The starting design is an antibody Fv modelled against a DUF1476 family protein from Rhodobacterales, where it sits across a patch of helices and adjoining loops.

Target: MTTFDDREAAFENKFAHDETMKFAATARACKRVALWVARCLGMGREDAENYAQNLMMDDIHEAGHSDFMARLRQDLRGRIPDADLHRKMDEELATAMDEIQSDPSLNPA

Starting design: VH: EVQLVESGGGLVKPGGSLKLSCAASGFTFSDYIMSWVRQSPEKRLEWVAEVNPDGSKKYYPDTLTGRFTISRDNAKNTLYLEMTSLRSEDTAMYYCASFLPWLDYWGQGTLVTVSA VL: DIVMTQSPSSLAVSVGEKVTMSCRSSQSLYESDINENLLAWFQQKPGQSPKMLIYWASNRASGVPDRFTGSGSGTDFTLTISSVQAEDLAVYYCKQDYDGQTFGGGTKLEIK

Modelled complex:
Amino acid sequence: MTTFDDREAAFENKFAHDETMKFAATARACKRVALWVARCLGMGREDAENYAQNLMMDDIHEAGHSDFMARLRQDLRGRIPDADLHRKMDEELATAMDEIQSDPSLNPA
Amino acid sequence: EVQLVESGGGLVKPGGSLKLSCAASGFTFSDYIMSWVRQSPEKRLEWVAEVNPDGSKKYYPDTLTGRFTISRDNAKNTLYLEMTSLRSEDTAMYYCASFLPWLDYWGQGTLVTVSA
Amino acid sequence: DIVMTQSPSSLAVSVGEKVTMSCRSSQSLYESDINENLLAWFQQKPGQSPKMLIYWASNRASGVPDRFTGSGSGTDFTLTISSVQAEDLAVYYCKQDYDGQTFGGGTKLEIK
Repeated sequence: MTTFDDREAAFENKFAHDETMKFAATARACKRVALWVARCLGMGREDAENYAQNLMMDDIHEAGHSDFMARLRQDLRGRIPDADLHRKMDEELATAMDEIQSDPSLNPA
Repeated sequence: EVQLVESGGGLVKPGGSLKLSCAASGFTFSDYIMSWVRQSPEKRLEWVAEVNPDGSKKYYPDTLTGRFTISRDNAKNTLYLEMTSLRSEDTAMYYCASFLPWLDYWGQGTLVTVSA
Repeated sequence: DIVMTQSPSSLAVSVGEKVTMSCRSSQSLYESDINENLLAWFQQKPGQSPKMLIYWASNRASGVPDRFTGSGSGTDFTLTISSVQAEDLAVYYCKQDYDGQTFGGGTKLEIK
């Protein structure tokens, strides 16, 4: 039987674990969406990787998804509807969460 | 309205050379990857060459390396294909094209016939 | 080199019938970094240039009627026309963009 202190610690550990998984899933999804956008613009694999790495090295994703998404929309210049871009982000977030939950090696240490 | 208009096709003897042109309008040409695709009399489609937006990177299938050169002049909105050492199997309709995943632009083609 | 094989080479159907045609690649076209299969379908009507119908295996290009559906993944892909119309008389090509570009040999669709 857990005490109040044990229950509080368990809640805090679950909360910290959930936030760590959300952060990892977000980073994974953002990179894949950036690669997806680069490929939509006709970039090959090498150029797409460089594009995505440059976006991920900026603090855009650290400042929130809205800045990251705005940068992608700017680069797309209206060639893809915003709804399709957001749909891809939602799909990649869901996929990243499933992958991280299924493969502990993908979690940050 | 997007238009791609090829020219420069014609009859040429084996071993000869030919330079095709493609005039582009209705879009910002310098932002797009451009390609040449040919279609044989048997209706087989074959990608022939591709050039990136600024013209600095050019790609060819291994089977055509050394004989064909793609280039572009962004100031004139024109794509080129220089063909040398032509053979009868190069007889085809040559299309100027641009491909993005969701979008394709094609010209009407220019016929190249290689015959003695 | 990625080889693209289409079947059947030709078929004939009546207006209103369902048509299914196959495209198979010699290696997987799945690009895991973006979770997309890099396969497109093109339609070429008599006397016309090709026109894209489907991109990345299952997405309709702009203006393509709902009766055209792309499906499949990895090495096996299918184009389905749910209710063929007279204007669908064409040759249909698949193209891979995973490594270079390679077209299949085409499937000729005739209308009885």

HC and LC mark the binder's heavy and light chains, each numbered sequentially rather than by an antibody scheme. Every structure and every effect on binding here is a computational prediction, not a measurement.

At the centre, LC Ile34 and LC Trp56 together cover target Leu35, Trp36, Arg39 and Cys40. HC Pro101 and HC Trp102 also meet Cys40, and the tryptophan reaches on to target Arg79 and Ile80. Salt bridges surround this patch: HC Asp31 with target Arg77, HC Lys57 with target Asp47, LC Glu31 with target Arg39 and Arg45, and LC Glu36 with target Lys88. Each mutation is made on the running best, initially this design.

The way I see it, LC Ile34Leu is a large predicted loss for binding. In CDR-L1, the isoleucine rests against target Leu35, Trp36 and Arg39, with a backbone hydrogen bond to Lys88. With leucine, the model cannot place the binder reliably. The two side chains are the same size, so shape may be the issue: isoleucine branches right beside the backbone, leucine one carbon further out. The starting design stays.

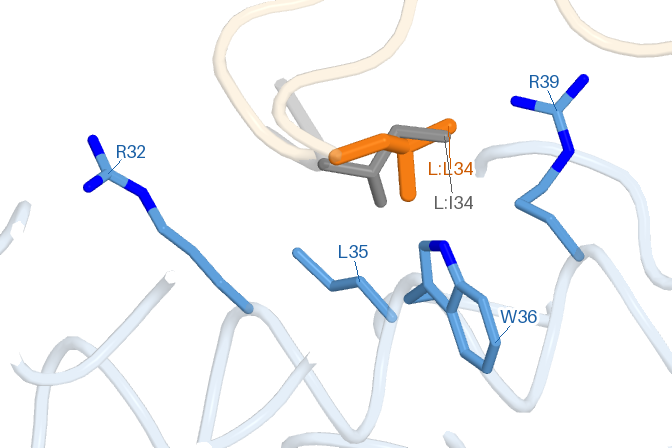
LC Ile34Leu, with the old side chain in gray, the new one in orange, and target Arg32, Leu35, Trp36 and Arg39 in blue. Only one of the repeated predictions is pictured each time, with dashes for its possible hydrogen bonds; the discussion ignores those that don't recur across predictions.

The LC Ser32Thr variant is thought to leave this binder about as able to bind the target. Either residue at this CDR-L1 position only grazes target Arg32, so the added methyl group probably has little to engage. Serine is kept.

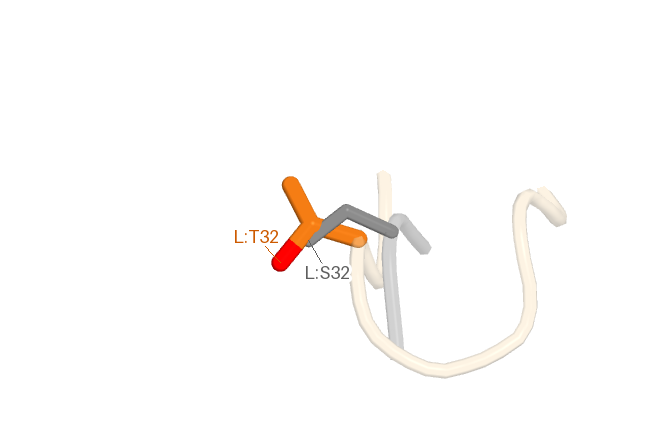
LC Ser32Thr, with no target residue close enough to draw.

Per the model, LC Asn35Asp probably boosts affinity for the target. The CDR-L1 asparagine hydrogen-bonds to target Glu92, whereas aspartate holds no lasting contact. Nearby, LC Ile34 loses its bond to target Lys88, and LC Glu36 lets go of target Trp36. In exchange, HC Asp31 settles against target Arg77, HC Pro101 meets target Arg39, and HC Tyr59 hydrogen-bonds to target Asp47. Perhaps the new negative charge nudges the loop away from Glu92 and lets the heavy chain seat better. This design becomes the running best.

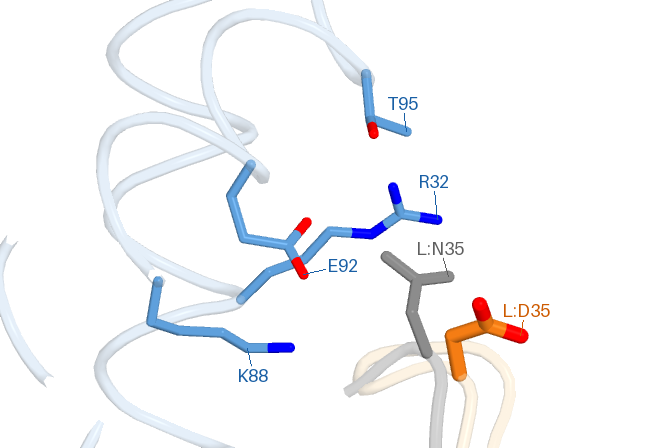
LC Asn35Asp beside target Arg32, Lys88, Glu92 and Thr95.

Bottom line on HC Pro101Ala: improved predicted binding. The CDR-H3 proline lies against target Arg39 and Cys40. Alanine keeps the Cys40 contact and adds a backbone-to-backbone hydrogen bond with it, while LC Trp56 regains its initial packing against target Arg39 and Cys40. Proline has no backbone NH to donate, so alanine plausibly helps by supplying one while taking up little room. The running best now carries LC Asn35Asp + HC Pro101Ala.

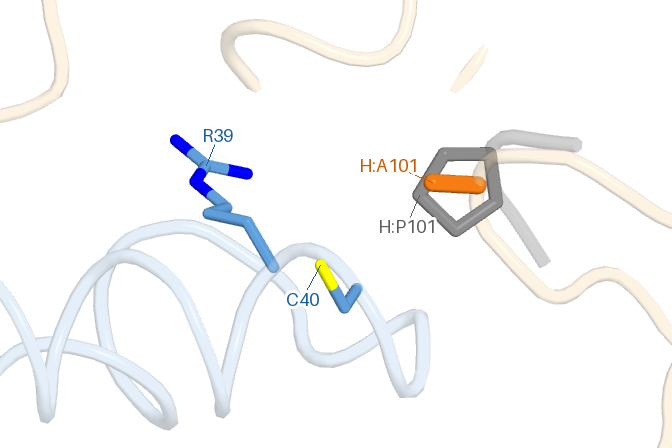
HC Pro101Ala beside target Arg39 and Cys40.

As I read the prediction, LC Trp56Lys is a loss for binding. The CDR-L2 tryptophan spreads over target Trp36, Arg39 and Cys40, while lysine only brushes Trp36 and Cys40. A new backbone hydrogen bond from LC Asp33 to target Arg32 does not make up the difference. A thin, positive side chain is probably a poor substitute for a broad ring, especially beside an arginine. Tryptophan stays.

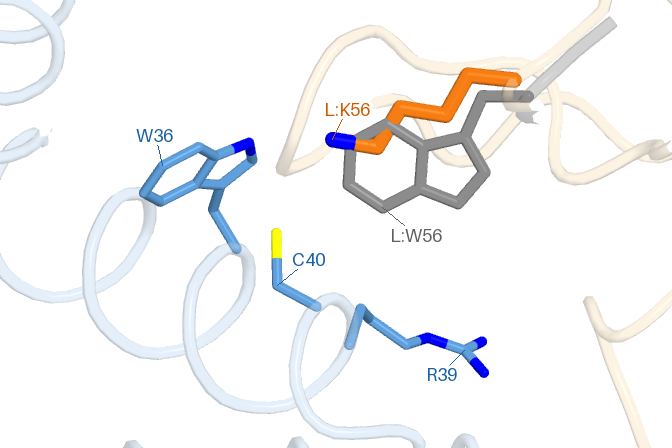
LC Trp56Lys with target Trp36, Arg39 and Cys40.

The HC Leu100Phe variant is expected to leave the binder less able to bind the target. This CDR-H3 leucine sits against target Leu41, and phenylalanine keeps that contact while also reaching Arg79. The contacts alone do not explain the loss, though the rigid ring may fit the loop less comfortably. Touching more of the target is no guarantee of improvement, and leucine is retained.

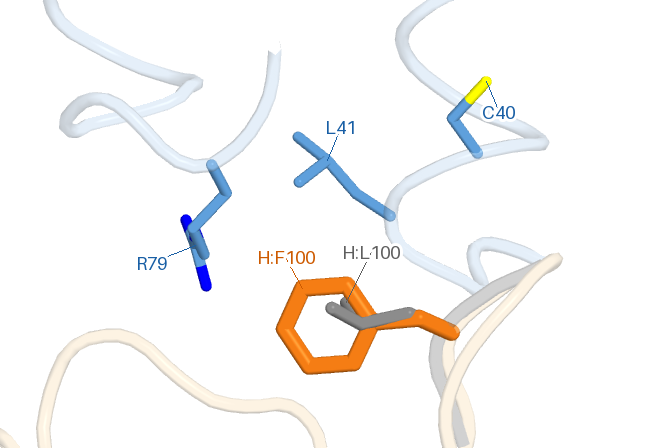
HC Leu100Phe with target Cys40, Leu41 and Arg79.

Per the model, LC Asp33Met probably does not alter affinity. The CDR-L1 aspartate leans on target Leu35 and lies near the like-charged Glu49. Methionine removes that pairing and touches both Lys31 and Leu35 of the target. The chemistry looks attractive, but water may already screen the repulsion, leaving little to gain. The running best is unchanged.

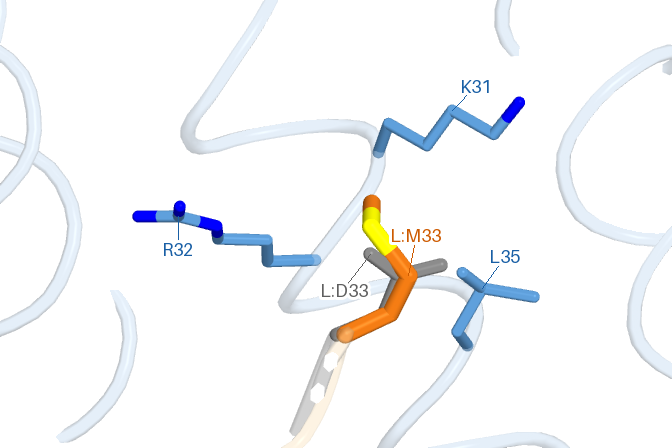
LC Asp33Met near target Lys31, Arg32 and Leu35.

Bottom line on HC Phe99Met: predicted binding is essentially unaffected. Both side chains make only glancing contact with target Leu41 and Gly42. Methionine, also large and hydrophobic, may fill much the same space at the base of CDR-H3. The mutation is not carried forward.

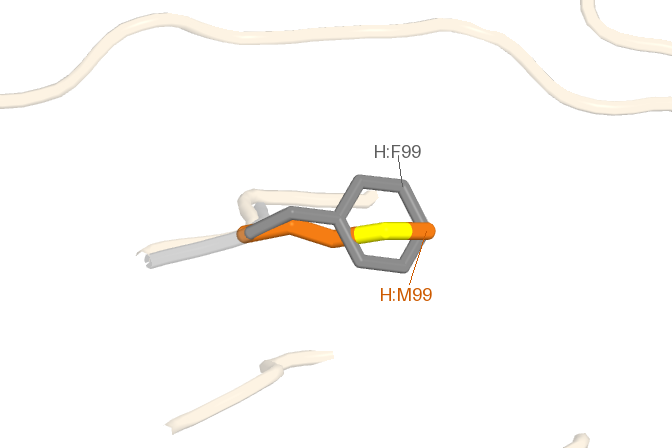
HC Phe99Met, with no target residue near enough to show.

The way I see it, LC Leu38Phe is a non-event for modelled binding. Leucine and phenylalanine at this CDR-L1 position both lie against target Arg39. An aromatic ring can interact favorably with arginine, but here it seems to offer nothing beyond ordinary packing. Leucine stays.

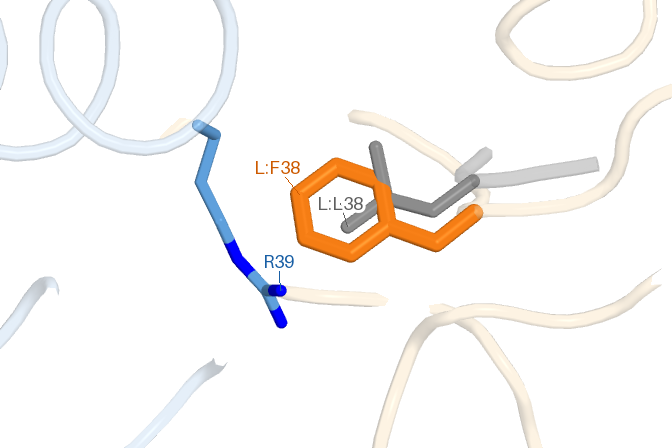
LC Leu38Phe next to target Arg39.

The LC Asp99Glu variant is thought to bind about as well as the running best. The CDR-L3 aspartate rests against target Arg45, and the longer glutamate forms a salt bridge with it. The cost of ordering a flexible side chain and displacing its water may cancel the attraction. Aspartate is kept.

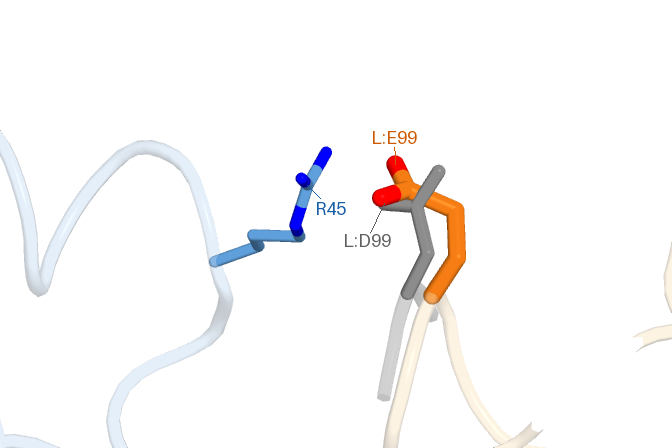
LC Asp99Glu next to target Arg45.

According to the model, HC Asp31Ser probably leaves affinity where it is. In CDR-H1, aspartate both packs against target Arg77 and forms a salt bridge with it. Serine substitutes a hydrogen bond, and the backbone bond to target Arg79 survives. A small polar partner appears to be enough for Arg77. The running best stands.

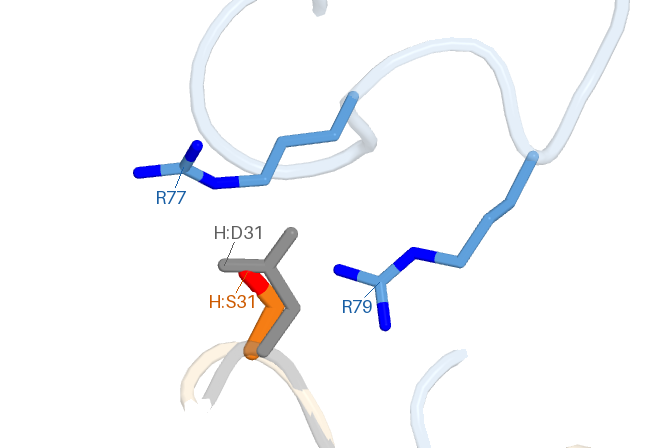
HC Asp31Ser with target Arg77 and Arg79.

Bottom line on LC Ile34Thr: no real change in computed binding. Threonine keeps isoleucine's contacts with target Leu35 and Trp36 but gives up Arg39, which gains a salt bridge with LC Glu31. Threonine shares the branch beside the backbone that leucine lacks, which suggests that this shape matters more here than hydrophobicity. Isoleucine remains.

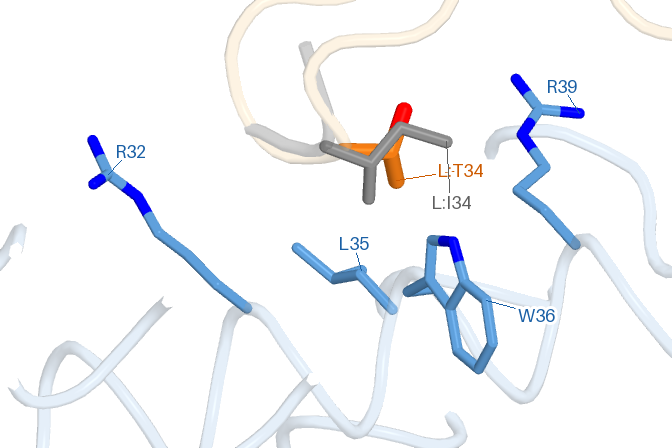
LC Ile34Thr among target Arg32, Leu35, Trp36 and Arg39.

To my eye, HC Ala101Leu is a large predicted loss for binding. Leucine preserves both the packing and the backbone hydrogen bond with target Cys40. The losses appear in the other chain, where LC Trp56 comes off Cys40 and LC Tyr98 loses its backbone hydrogen bond to target Arg39. The extra bulk probably wedges the light chain away from the helix. Alanine stays.

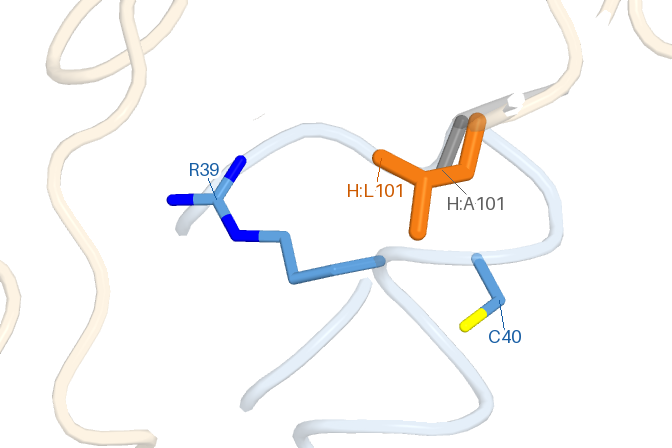
HC Ala101Leu beside target Arg39 and Cys40.

The HC Tyr32Phe variant is expected to be just as able to bind the target. Either ring at this CDR-H1 position lies against target Arg79, so the tyrosine hydroxyl seems to contribute little. The mutation is set aside.

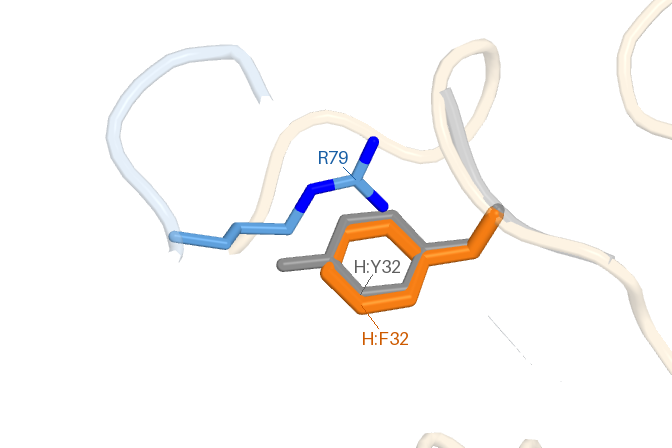
HC Tyr32Phe next to target Arg79.

Per the model, HC Ile33Leu probably makes no difference to affinity. Both CDR-H1 side chains cover target Gly42 and Met43. This target loop apparently accepts either hydrophobic shape, although the same swap is costly at LC position 34, so how conservative a mutation is depends on its setting. Isoleucine is kept.

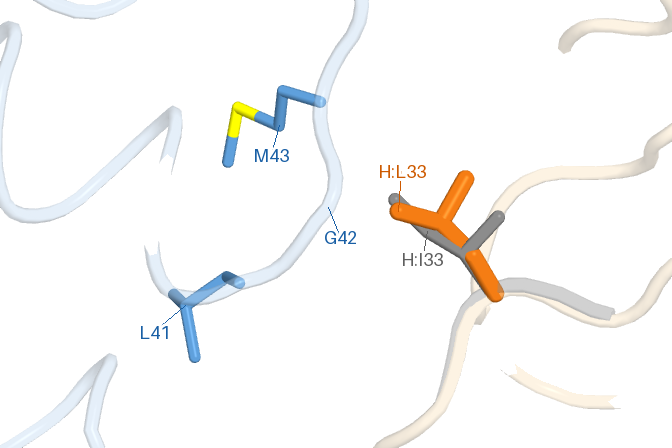
HC Ile33Leu with target Leu41, Gly42 and Met43.

Bottom line on LC Tyr30Leu: binding is predicted to be unaffected. Neither residue at this CDR-L1 position holds a consistent contact with the target. Its neighbour LC Glu31 picks up a salt bridge with target Arg39, with no evident net benefit. The running best stays as it is.

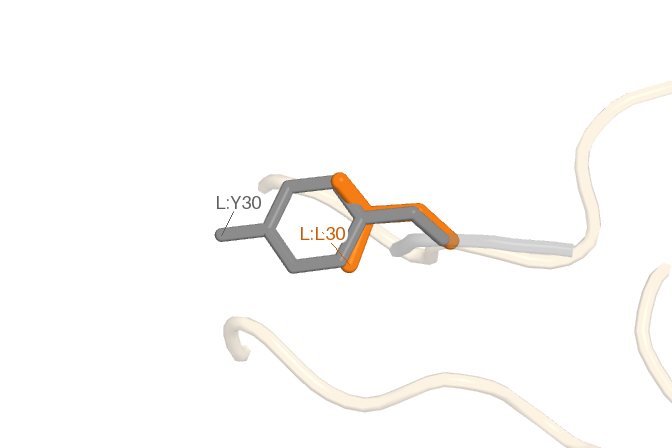
LC Tyr30Leu, with no target residue within drawing range.

The way I see it, HC Phe99Thr is a severe loss for predicted binding. Phenylalanine only skims target Leu41 and Gly42, yet with threonine the model finds no dependable arrangement of the complex. Since methionine is tolerated, a large hydrophobic side chain may be needed to support CDR-H3 from within. Phenylalanine is retained.

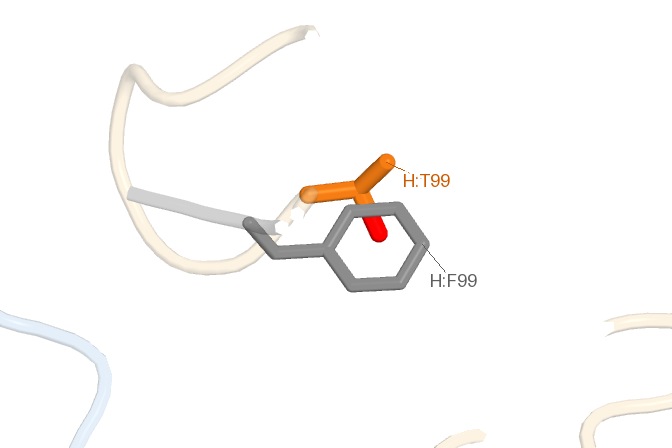
HC Phe99Thr, with no target residue close enough to appear.

The LC Asp33Glu variant is thought to leave binding much as it was. Glutamate still touches target Leu35 and adds a salt bridge with target Lys31, but like aspartate it remains near the negative Glu49. Aspartate, methionine and glutamate all fare alike, suggesting a permissive position. The mutation is not adopted.

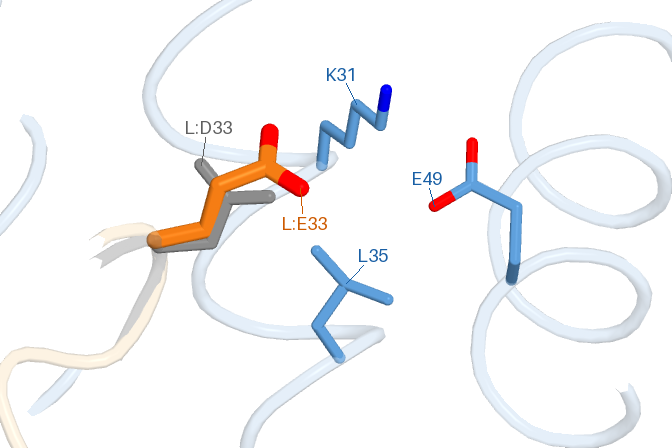
LC Asp33Glu near target Lys31, Leu35 and Glu49.

The best design overall is LC Asn35Asp + HC Pro101Ala. It is predicted to bind far better than the starting design, and its interface is modelled with confidence.

Final design: VH: EVQLVESGGGLVKPGGSLKLSCAASGFTFSDYIMSWVRQSPEKRLEWVAEVNPDGSKKYYPDTLTGRFTISRDNAKNTLYLEMTSLRSEDTAMYYCASFLAWLDYWGQGTLVTVSA VL: DIVMTQSPSSLAVSVGEKVTMSCRSSQSLYESDIDENLLAWFQQKPGQSPKMLIYWASNRASGVPDRFTGSGSGTDFTLTISSVQAEDLAVYYCKQDYDGQTFGGGTKLEIK

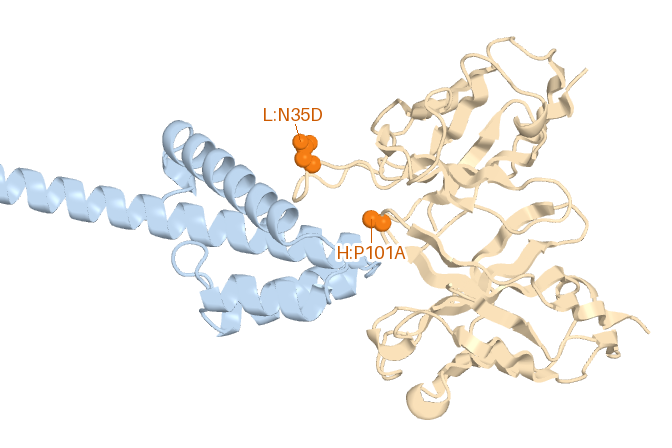
The whole final complex, with the target in pale blue, the binder in pale orange, and LC Asp35 and HC Ala101 as orange spheres.

For this target, the predictions favor a close fit around the helix from Leu35 to Leu41. HC position 101 does best with alanine, which offers a backbone NH near target Cys40 and little bulk. LC position 56 favors a broad aromatic face over target Trp36, Arg39 and Cys40. LC position 34 suits a side chain branched beside the backbone, either isoleucine or threonine, and HC position 100 prefers leucine to phenylalanine against target Leu41. Two positions matter despite little direct contact: HC 99 favors a large hydrophobic residue, and LC 35 favors aspartate even at the cost of a hydrogen bond.

Around that core, the favored design meets target Arg79 with the rings of HC Tyr32 and HC Trp102, target Asp47 with HC Lys57 and HC Tyr59, and target Arg39 and Arg45 with CDR-L3. Of these, HC Trp102, HC Lys57 and HC Tyr59 are never varied, so their importance is inferred from contacts alone. HC positions 31 to 33 and LC positions 33, 38 and 99 accept the alternatives tried, and extra salt bridges bring no clear predicted gain. The predictions argue against leucine at LC 34, lysine at LC 56, threonine at HC 99, and added bulk at HC 100 or HC 101.